The target was an anti-sigma factor antagonist from the Bacteroidota/Chlorobiota group.

Target sequence: MHNPSVMSFSVEPLNAETVVIRVGKALDFRNAAEFKAICQEQVQNGVRNFILDFSETGILDSTGLGAIFSLYRQVSPRNGQVVFASVSRPVQVVVQLTRTYKVFRQFPTVEAAQEALQQT

Starting antibody Fv, with heavy and light chains each numbered sequentially: VH: QVQLVQSGAEVKKPGSSVKVSCRASGGTFNYYLISWVRQAPGQGLEWMGGISLIFGTTHYAQKFQGRVTITADASTSTAYMELSSLRSEDTAVYYCARSLVIKIRGYVIKLHSLGYWGQGTLVTVSS VL: AIRMTQSPSSVSASVGDRVTITCRASQSASNLLAWYQQKPGKAPKLLIYSASSLQSGVPSRFSGSGSGTDFTLTISSLQPEDFATYYCQQLNNRKYTFGPGTKVDIK

All structures and binding outcomes described here were predicted by computer, not measured.

The first trial changed heavy Tyr31 to Thr and heavy Gly106 to Tyr, and predicted binding rose relative to the starting design. Position 31 made no stable target contact with either residue. Gly106 had only grazed target Met7 and Ser8, whereas the tyrosine packed against Glu34 and Ile38 on a target helix. That added surface was the likelier source of the gain. This variant became the parent sequence, the best design so far and the basis for further substitutions.

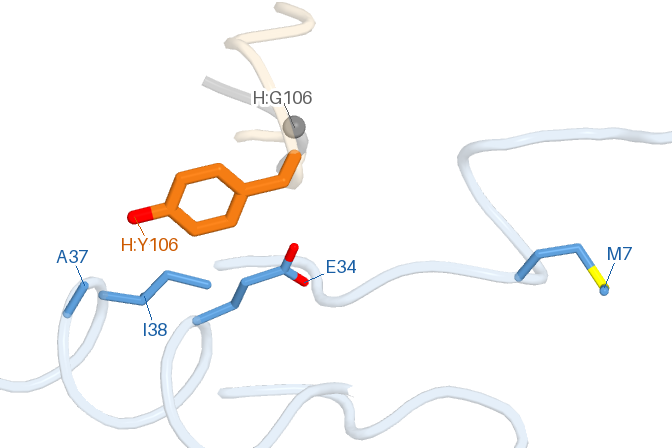
Heavy Gly106 to Tyr near target Met7, Glu34 and Ile38, with the old side chain gray, the new one orange and target residues blue. Only one of the repeated predictions is pictured each time, with dashes for its possible hydrogen bonds; only those that persist from model to model count as bonds in the text.

Relative to the parent sequence, heavy Phe55 to Tyr with heavy Tyr107 to Asn seemed, in the model, to disfavor complex formation. Position 55 exchanged packing on target Arg22 for a hydrogen bond to Asp53. Tyr107 had lain against target Phe9, Val11 and Ile38 while hydrogen-bonding to Glu41. The smaller asparagine bonded to Glu34 and the Phe9 backbone but lost Val11 and Glu41, and neighboring heavy Tyr106 left the helix. New polar contacts apparently could not replace a ring on this largely hydrophobic patch.

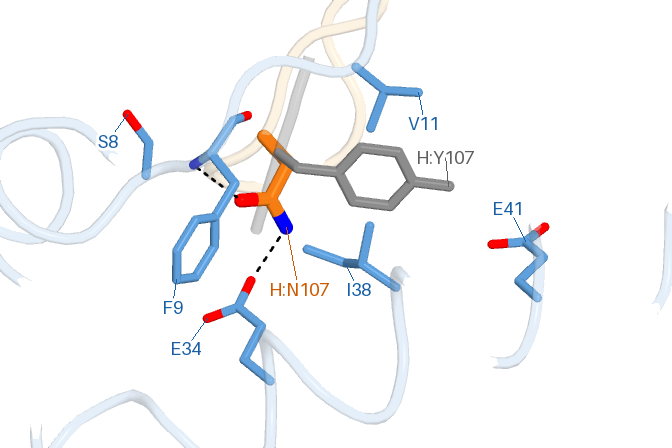
Heavy Tyr107 to Asn near target Phe9, Val11, Glu34, Ile38 and Glu41.

For predicted binding, heavy Tyr107 to Asn with light Arg94 to Gln was severely detrimental. No reliable complex emerged, so the new contacts were unknown. Arg94 had packed on target Leu14 and formed a salt bridge with Glu12, which neutral glutamine could not reproduce. Losing that charge together with the ring at 107 may have removed two anchors at once.

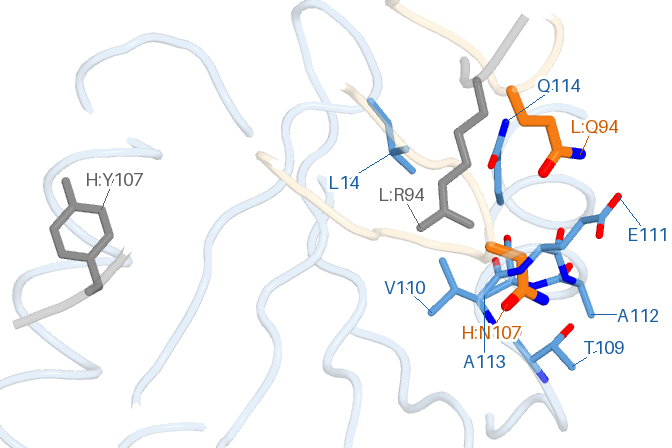
Heavy Tyr107 to Asn and light Arg94 to Gln, overlaid on the earlier pose, with target Leu14, Glu111 and Gln114.

When heavy Ile54 to Phe and heavy Tyr107 to Val were introduced, the parent sequence remained by far the better predicted binder. Ile54 had scarcely reached target Arg22, and phenylalanine found no lasting partner. Val107 kept only target Ile38, giving up Phe9, Val11 and the hydrogen bond to Glu41. Hydrophobicity alone thus seemed insufficient without tyrosine's reach and hydroxyl group.

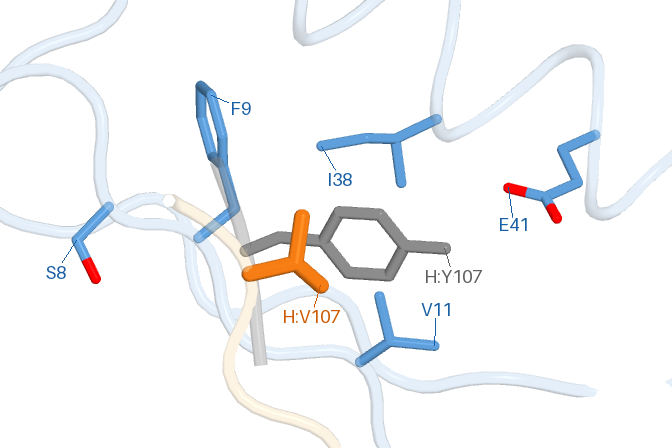
Heavy Tyr107 to Val near target Phe9, Val11, Ile38 and Glu41.

The variant with heavy Thr31 to Ser and heavy Leu111 to Gly was set against the parent sequence, and its predicted binding was far inferior. It could not be placed reliably on the target. Thr31 had made no regular contact, while Leu111 had packed on target Pro13. Glycine was the stronger suspect, since it removed that nonpolar side chain and could loosen the CDR-H3 loop.

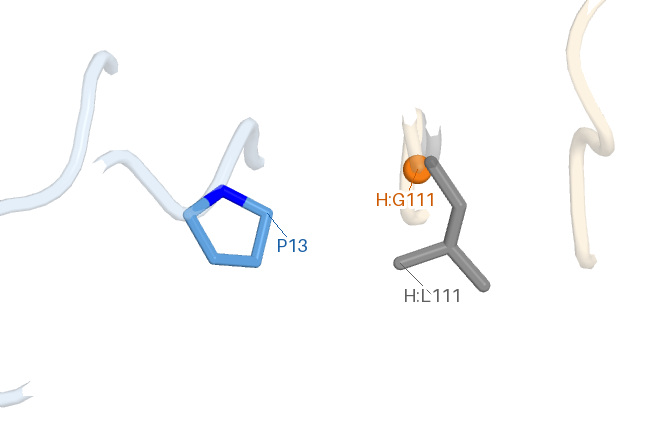
Heavy Leu111 to Gly beside target Pro13.

By the model's reckoning, the variant with heavy Phe55 to Leu and heavy His59 to Glu bound about as well as the parent sequence. Leucine gave up the packing on target Arg22 and only brushed Asp53, Ser55 and Glu56. Glu59 lost the histidine's contact with target Glu111, a residue it would tend to repel. Neither original contact appeared essential, and the parent sequence was kept.

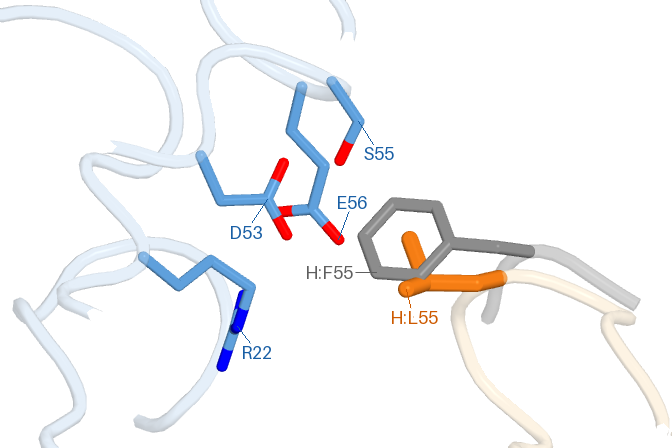
Heavy Phe55 to Leu near target Arg22, Asp53, Ser55 and Glu56.

With heavy Tyr106 to Ala and heavy Val108 to Asn, predicted binding fell below that of the parent sequence. Alanine no longer packed on target Glu34 and Ile38. Asn108 preserved both the packing on target Ser10 and the backbone hydrogen bonds to Phe9 and Val11, which paired the loop with a target strand. The visible loss was therefore at 106, although asparagine's weaker preference for strands might also have contributed.

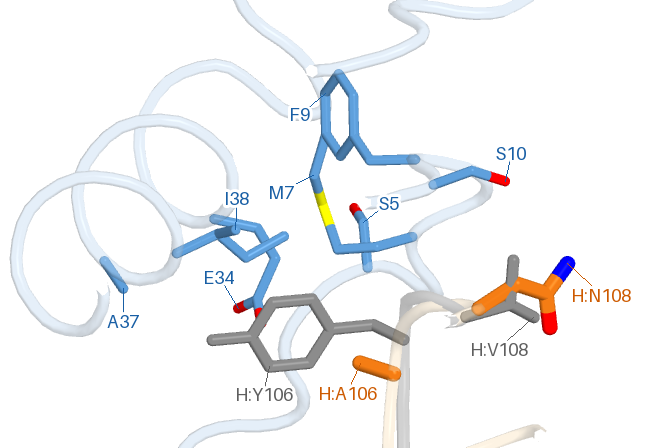
Heavy Val108 to Asn and Tyr106 to Ala near target Phe9, Ser10, Glu34 and Ile38.

Heavy Phe55 to Trp with light Leu32 to Pro was predicted to disfavor complex formation strongly, and gave no dependable binding pose. Phe55 had rested on target Arg22, and Leu32 on target Pro13 and Leu14. Tryptophan may have been too bulky, or proline may have distorted CDR-L1 by restricting its backbone. The trial could not separate these possibilities.

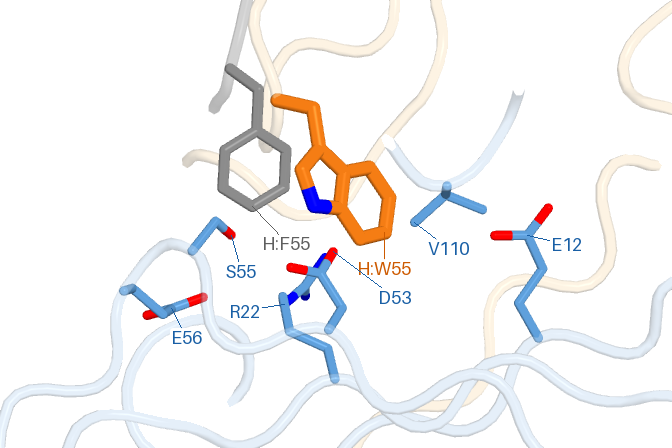
Heavy Phe55 to Trp, overlaid on the earlier pose, near target Arg22, Asp53 and Val110.

For computed binding, heavy Ile54 to Phe with light Leu32 to Phe was essentially neutral. Phe54 now packed on target Glu56, while Phe32 kept target Pro13 and Leu14 and added Asn15. Both sites accepted a ring without evident benefit, so the parent sequence stayed. This tolerance of Phe54 also suggested that Val107 had caused the large loss in the fourth trial.

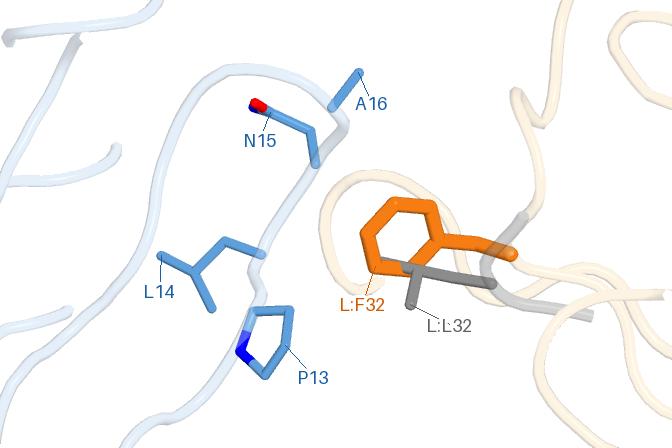
Light Leu32 to Phe near target Pro13, Leu14, Asn15 and Ala16.

When heavy Lys110 to Gln was paired with heavy Leu111 to Val, the parent sequence was predicted to be much the better binder. The variant had no well-defined pose. Lys110 had packed on target Ser10 and formed a backbone hydrogen bond with Val11, but it also lay near the like-charged Arg22. Any relief of that repulsion was apparently outweighed, perhaps because the shorter, branched valine fitted target Pro13 poorly.

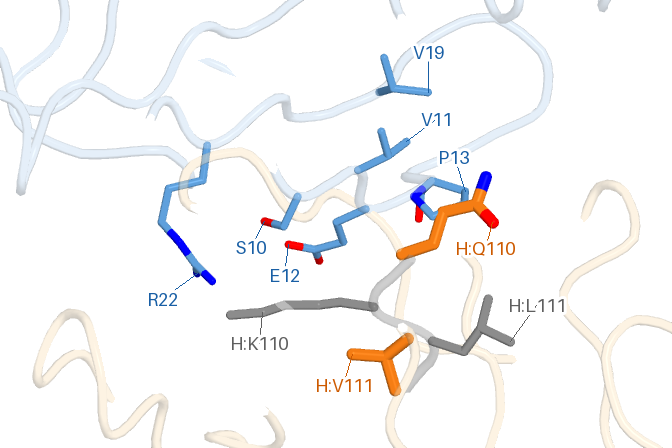
Heavy Lys110 to Gln and Leu111 to Val, overlaid on the earlier pose, near target Ser10, Val11, Pro13 and Arg22.

Set against the parent sequence, heavy Leu111 to Val with light Arg94 to Lys gave greatly inferior predicted binding, again without a trustworthy complex. Lysine retained the charge that had paired with target Glu12, though not arginine's broad hydrogen-bonding group. Every replacement of Leu111 had now accompanied a large loss, suggesting that its fit on target Pro13 mattered, but none had been tested alone.

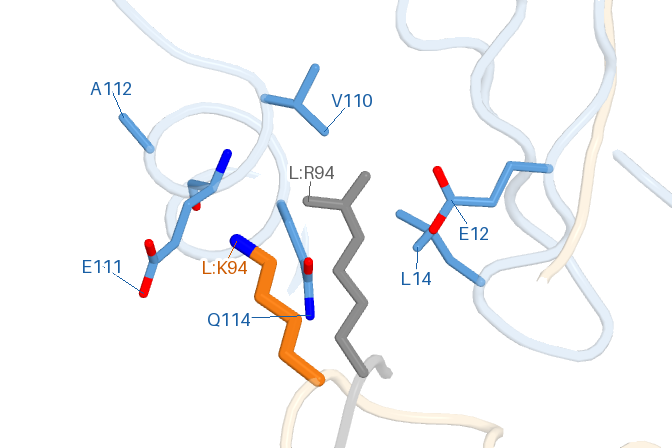
Light Arg94 to Lys, overlaid on the earlier pose, near target Glu12, Leu14, Glu111 and Gln114.

The model judged the variant with heavy Tyr106 to Ile and heavy His112 to Lys a much weaker binder than the parent sequence, and could not settle on its position. Tyr106 had covered target Glu34 and Ile38, and His112 had packed against and hydrogen-bonded to target Glu12. Lysine should have suited that acidic partner, so shape, at either substituted site, may have mattered more than charge.

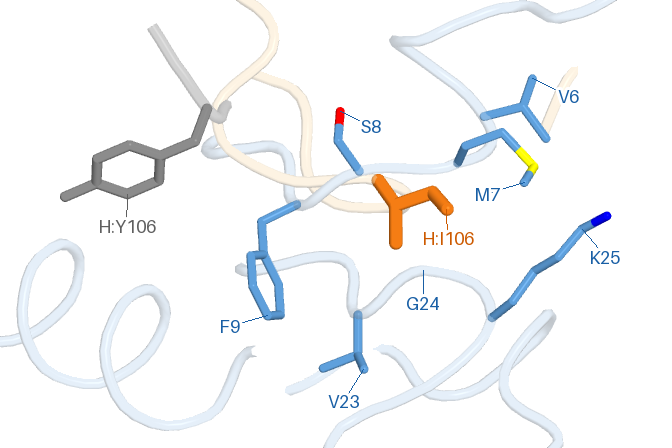
Heavy Tyr106 to Ile, overlaid on the earlier pose, with target Met7, Ser8 and Phe9.

With heavy Tyr106 to Gly and light Asn93 to Asp, predicted binding dropped sharply and no credible pose remained. The starting design had formed a complex with Gly106, which directed suspicion toward Asp93. Asn93 had hydrogen-bonded to target Leu14 and Gln114 through its backbone, and also to Asn15 and Gln118. Aspartate would lose the side-chain donor and bring negative charge to an already acidic surface.

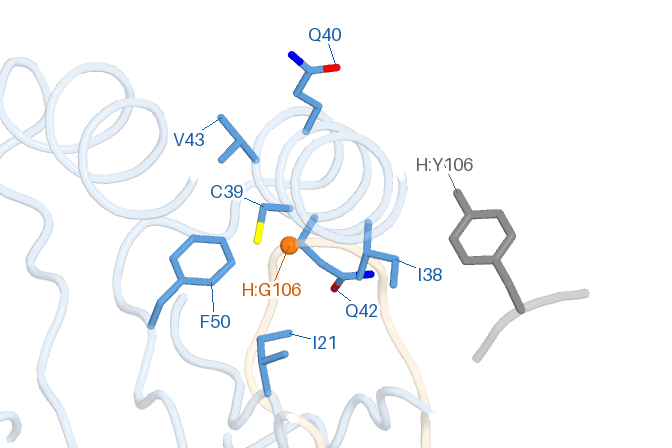
Heavy Tyr106 to Gly, overlaid on the earlier pose, with target Ile38, Cys39 and Gln42.

Relative to the parent sequence, heavy Thr31 to Glu with heavy Phe55 to Tyr seemed, in the model, to favor complex formation. Position 31 still made no persistent contact. Tyr55 left target Arg22, hydrogen-bonded to Asp53 and packed on Val110, while nearby heavy Thr57 gained contact with target Glu111. A few contacts elsewhere were lost, including heavy Ile109 on target Pro13. The added hydroxyl plausibly explained the gain, implying that Asn107 had been the liability in the second trial. This variant became the parent sequence.

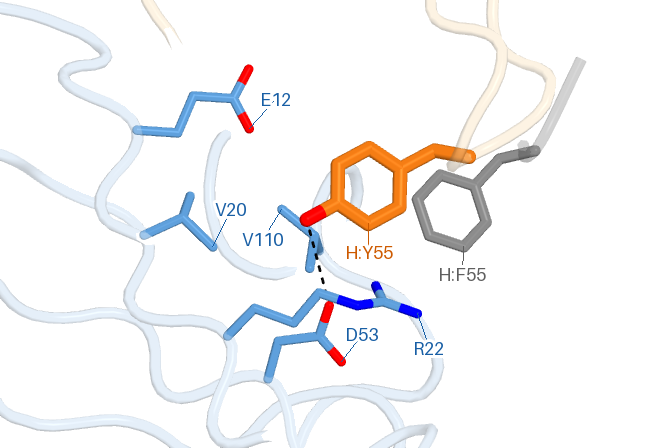
Heavy Phe55 to Tyr, with the old binder overlaid on the new pose, near target Arg22, Asp53 and Val110.

For predicted binding, heavy Tyr106 to Arg with light Ser30 to Gly was beneficial. Arg106 packed on target Glu34 but not Ile38, and Gly30 kept only a trace of the serine's contact with target Ala16. The contacts alone did not explain the improvement. Attraction between arginine and the acidic helix was possible, although no salt bridge was seen. Both substitutions were carried into the new parent sequence.

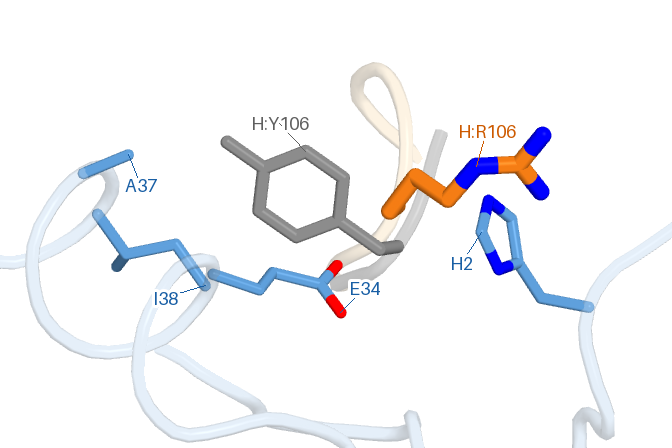
Heavy Tyr106 to Arg near target Glu34, Ala37 and Ile38.

When heavy Arg106 to Ser and heavy Val108 to Pro were made, the parent sequence was the better predicted binder. Serine hardly reached target Glu34. Pro108 kept target Ser10 and the backbone bond to Val11 but lost the one to Phe9, as expected of a residue with no amide hydrogen. Heavy Tyr107 also lost its packing on target Phe9. Weakened strand pairing probably outweighed the contacts gained elsewhere.

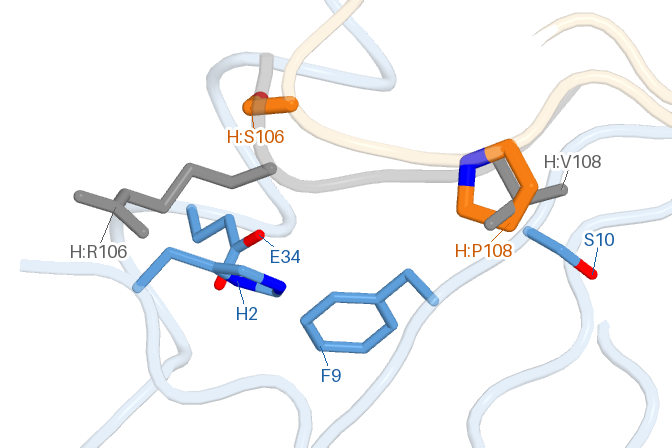
Heavy Val108 to Pro and Arg106 to Ser near target Phe9, Ser10 and Glu34.

The variant with heavy Arg106 to Gly and heavy Ile109 to Tyr was set against the parent sequence, and their predicted binding was nearly indistinguishable. Glycine gave up the packing on target Glu34, while Tyr109 packed on target Val11 and Pro13, which isoleucine had only skimmed. Either the gain offset the loss or neither mattered greatly. The parent sequence was retained.

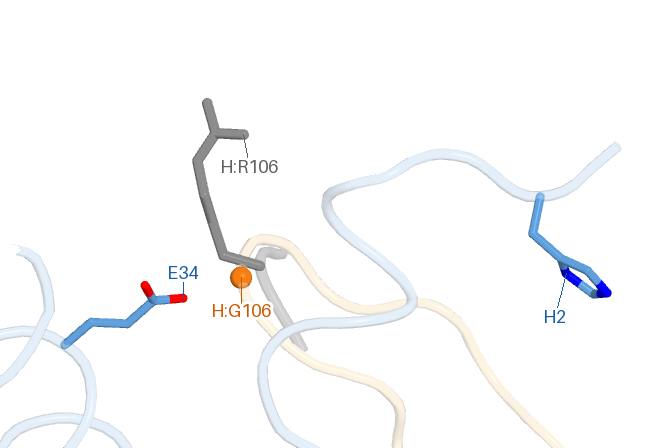
Heavy Arg106 to Gly near target His2 and Glu34.

The best design overall came from the fifteenth trial. It carried heavy Glu31, Tyr55 and Arg106 and light Gly30, had a confidently modelled interface, and was predicted to bind far better than the starting design.

Final sequence: VH: QVQLVQSGAEVKKPGSSVKVSCRASGGTFNEYLISWVRQAPGQGLEWMGGISLIYGTTHYAQKFQGRVTITADASTSTAYMELSSLRSEDTAVYYCARSLVIKIRRYVIKLHSLGYWGQGTLVTVSS VL: AIRMTQSPSSVSASVGDRVTITCRASQSAGNLLAWYQQKPGKAPKLLIYSASSLQSGVPSRFSGSGSGTDFTLTISSLQPEDFATYYCQQLNNRKYTFGPGTKVDIK

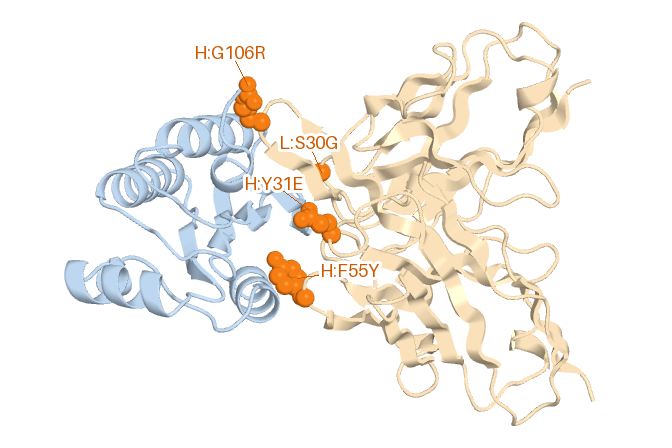
The final complex, with the target pale blue, the binder pale orange and side chains that differ from the start as orange spheres.

The predictions favored a binder that followed the target strand from Phe9 to Asn15, pairing with its backbone through heavy Val108 and Lys110 and light Asn93. Around this core they favored tyrosine at heavy 107, spanning target Phe9, Val11, Ile38 and Glu41, and leucine at heavy 111 against target Pro13. Target Glu12 was best served by heavy His112 and light Arg94, and target Asn15 and Gln118 by the neutral amide of light Asn93. Tyrosine at heavy 55 suited target Asp53 and Val110. A long side chain at heavy 106 near target Glu34 appeared useful but dispensable, while heavy 31, 54, 59 and 109 allowed some variation.

The predictions argued against shrinking heavy 107 or 111, placing proline at heavy 108 or light 32, putting tryptophan at heavy 55 or an acid at light 93, and replacing the partners of target Glu12, even with lysine. Because every trial combined two substitutions, each of these preferences remained an inference.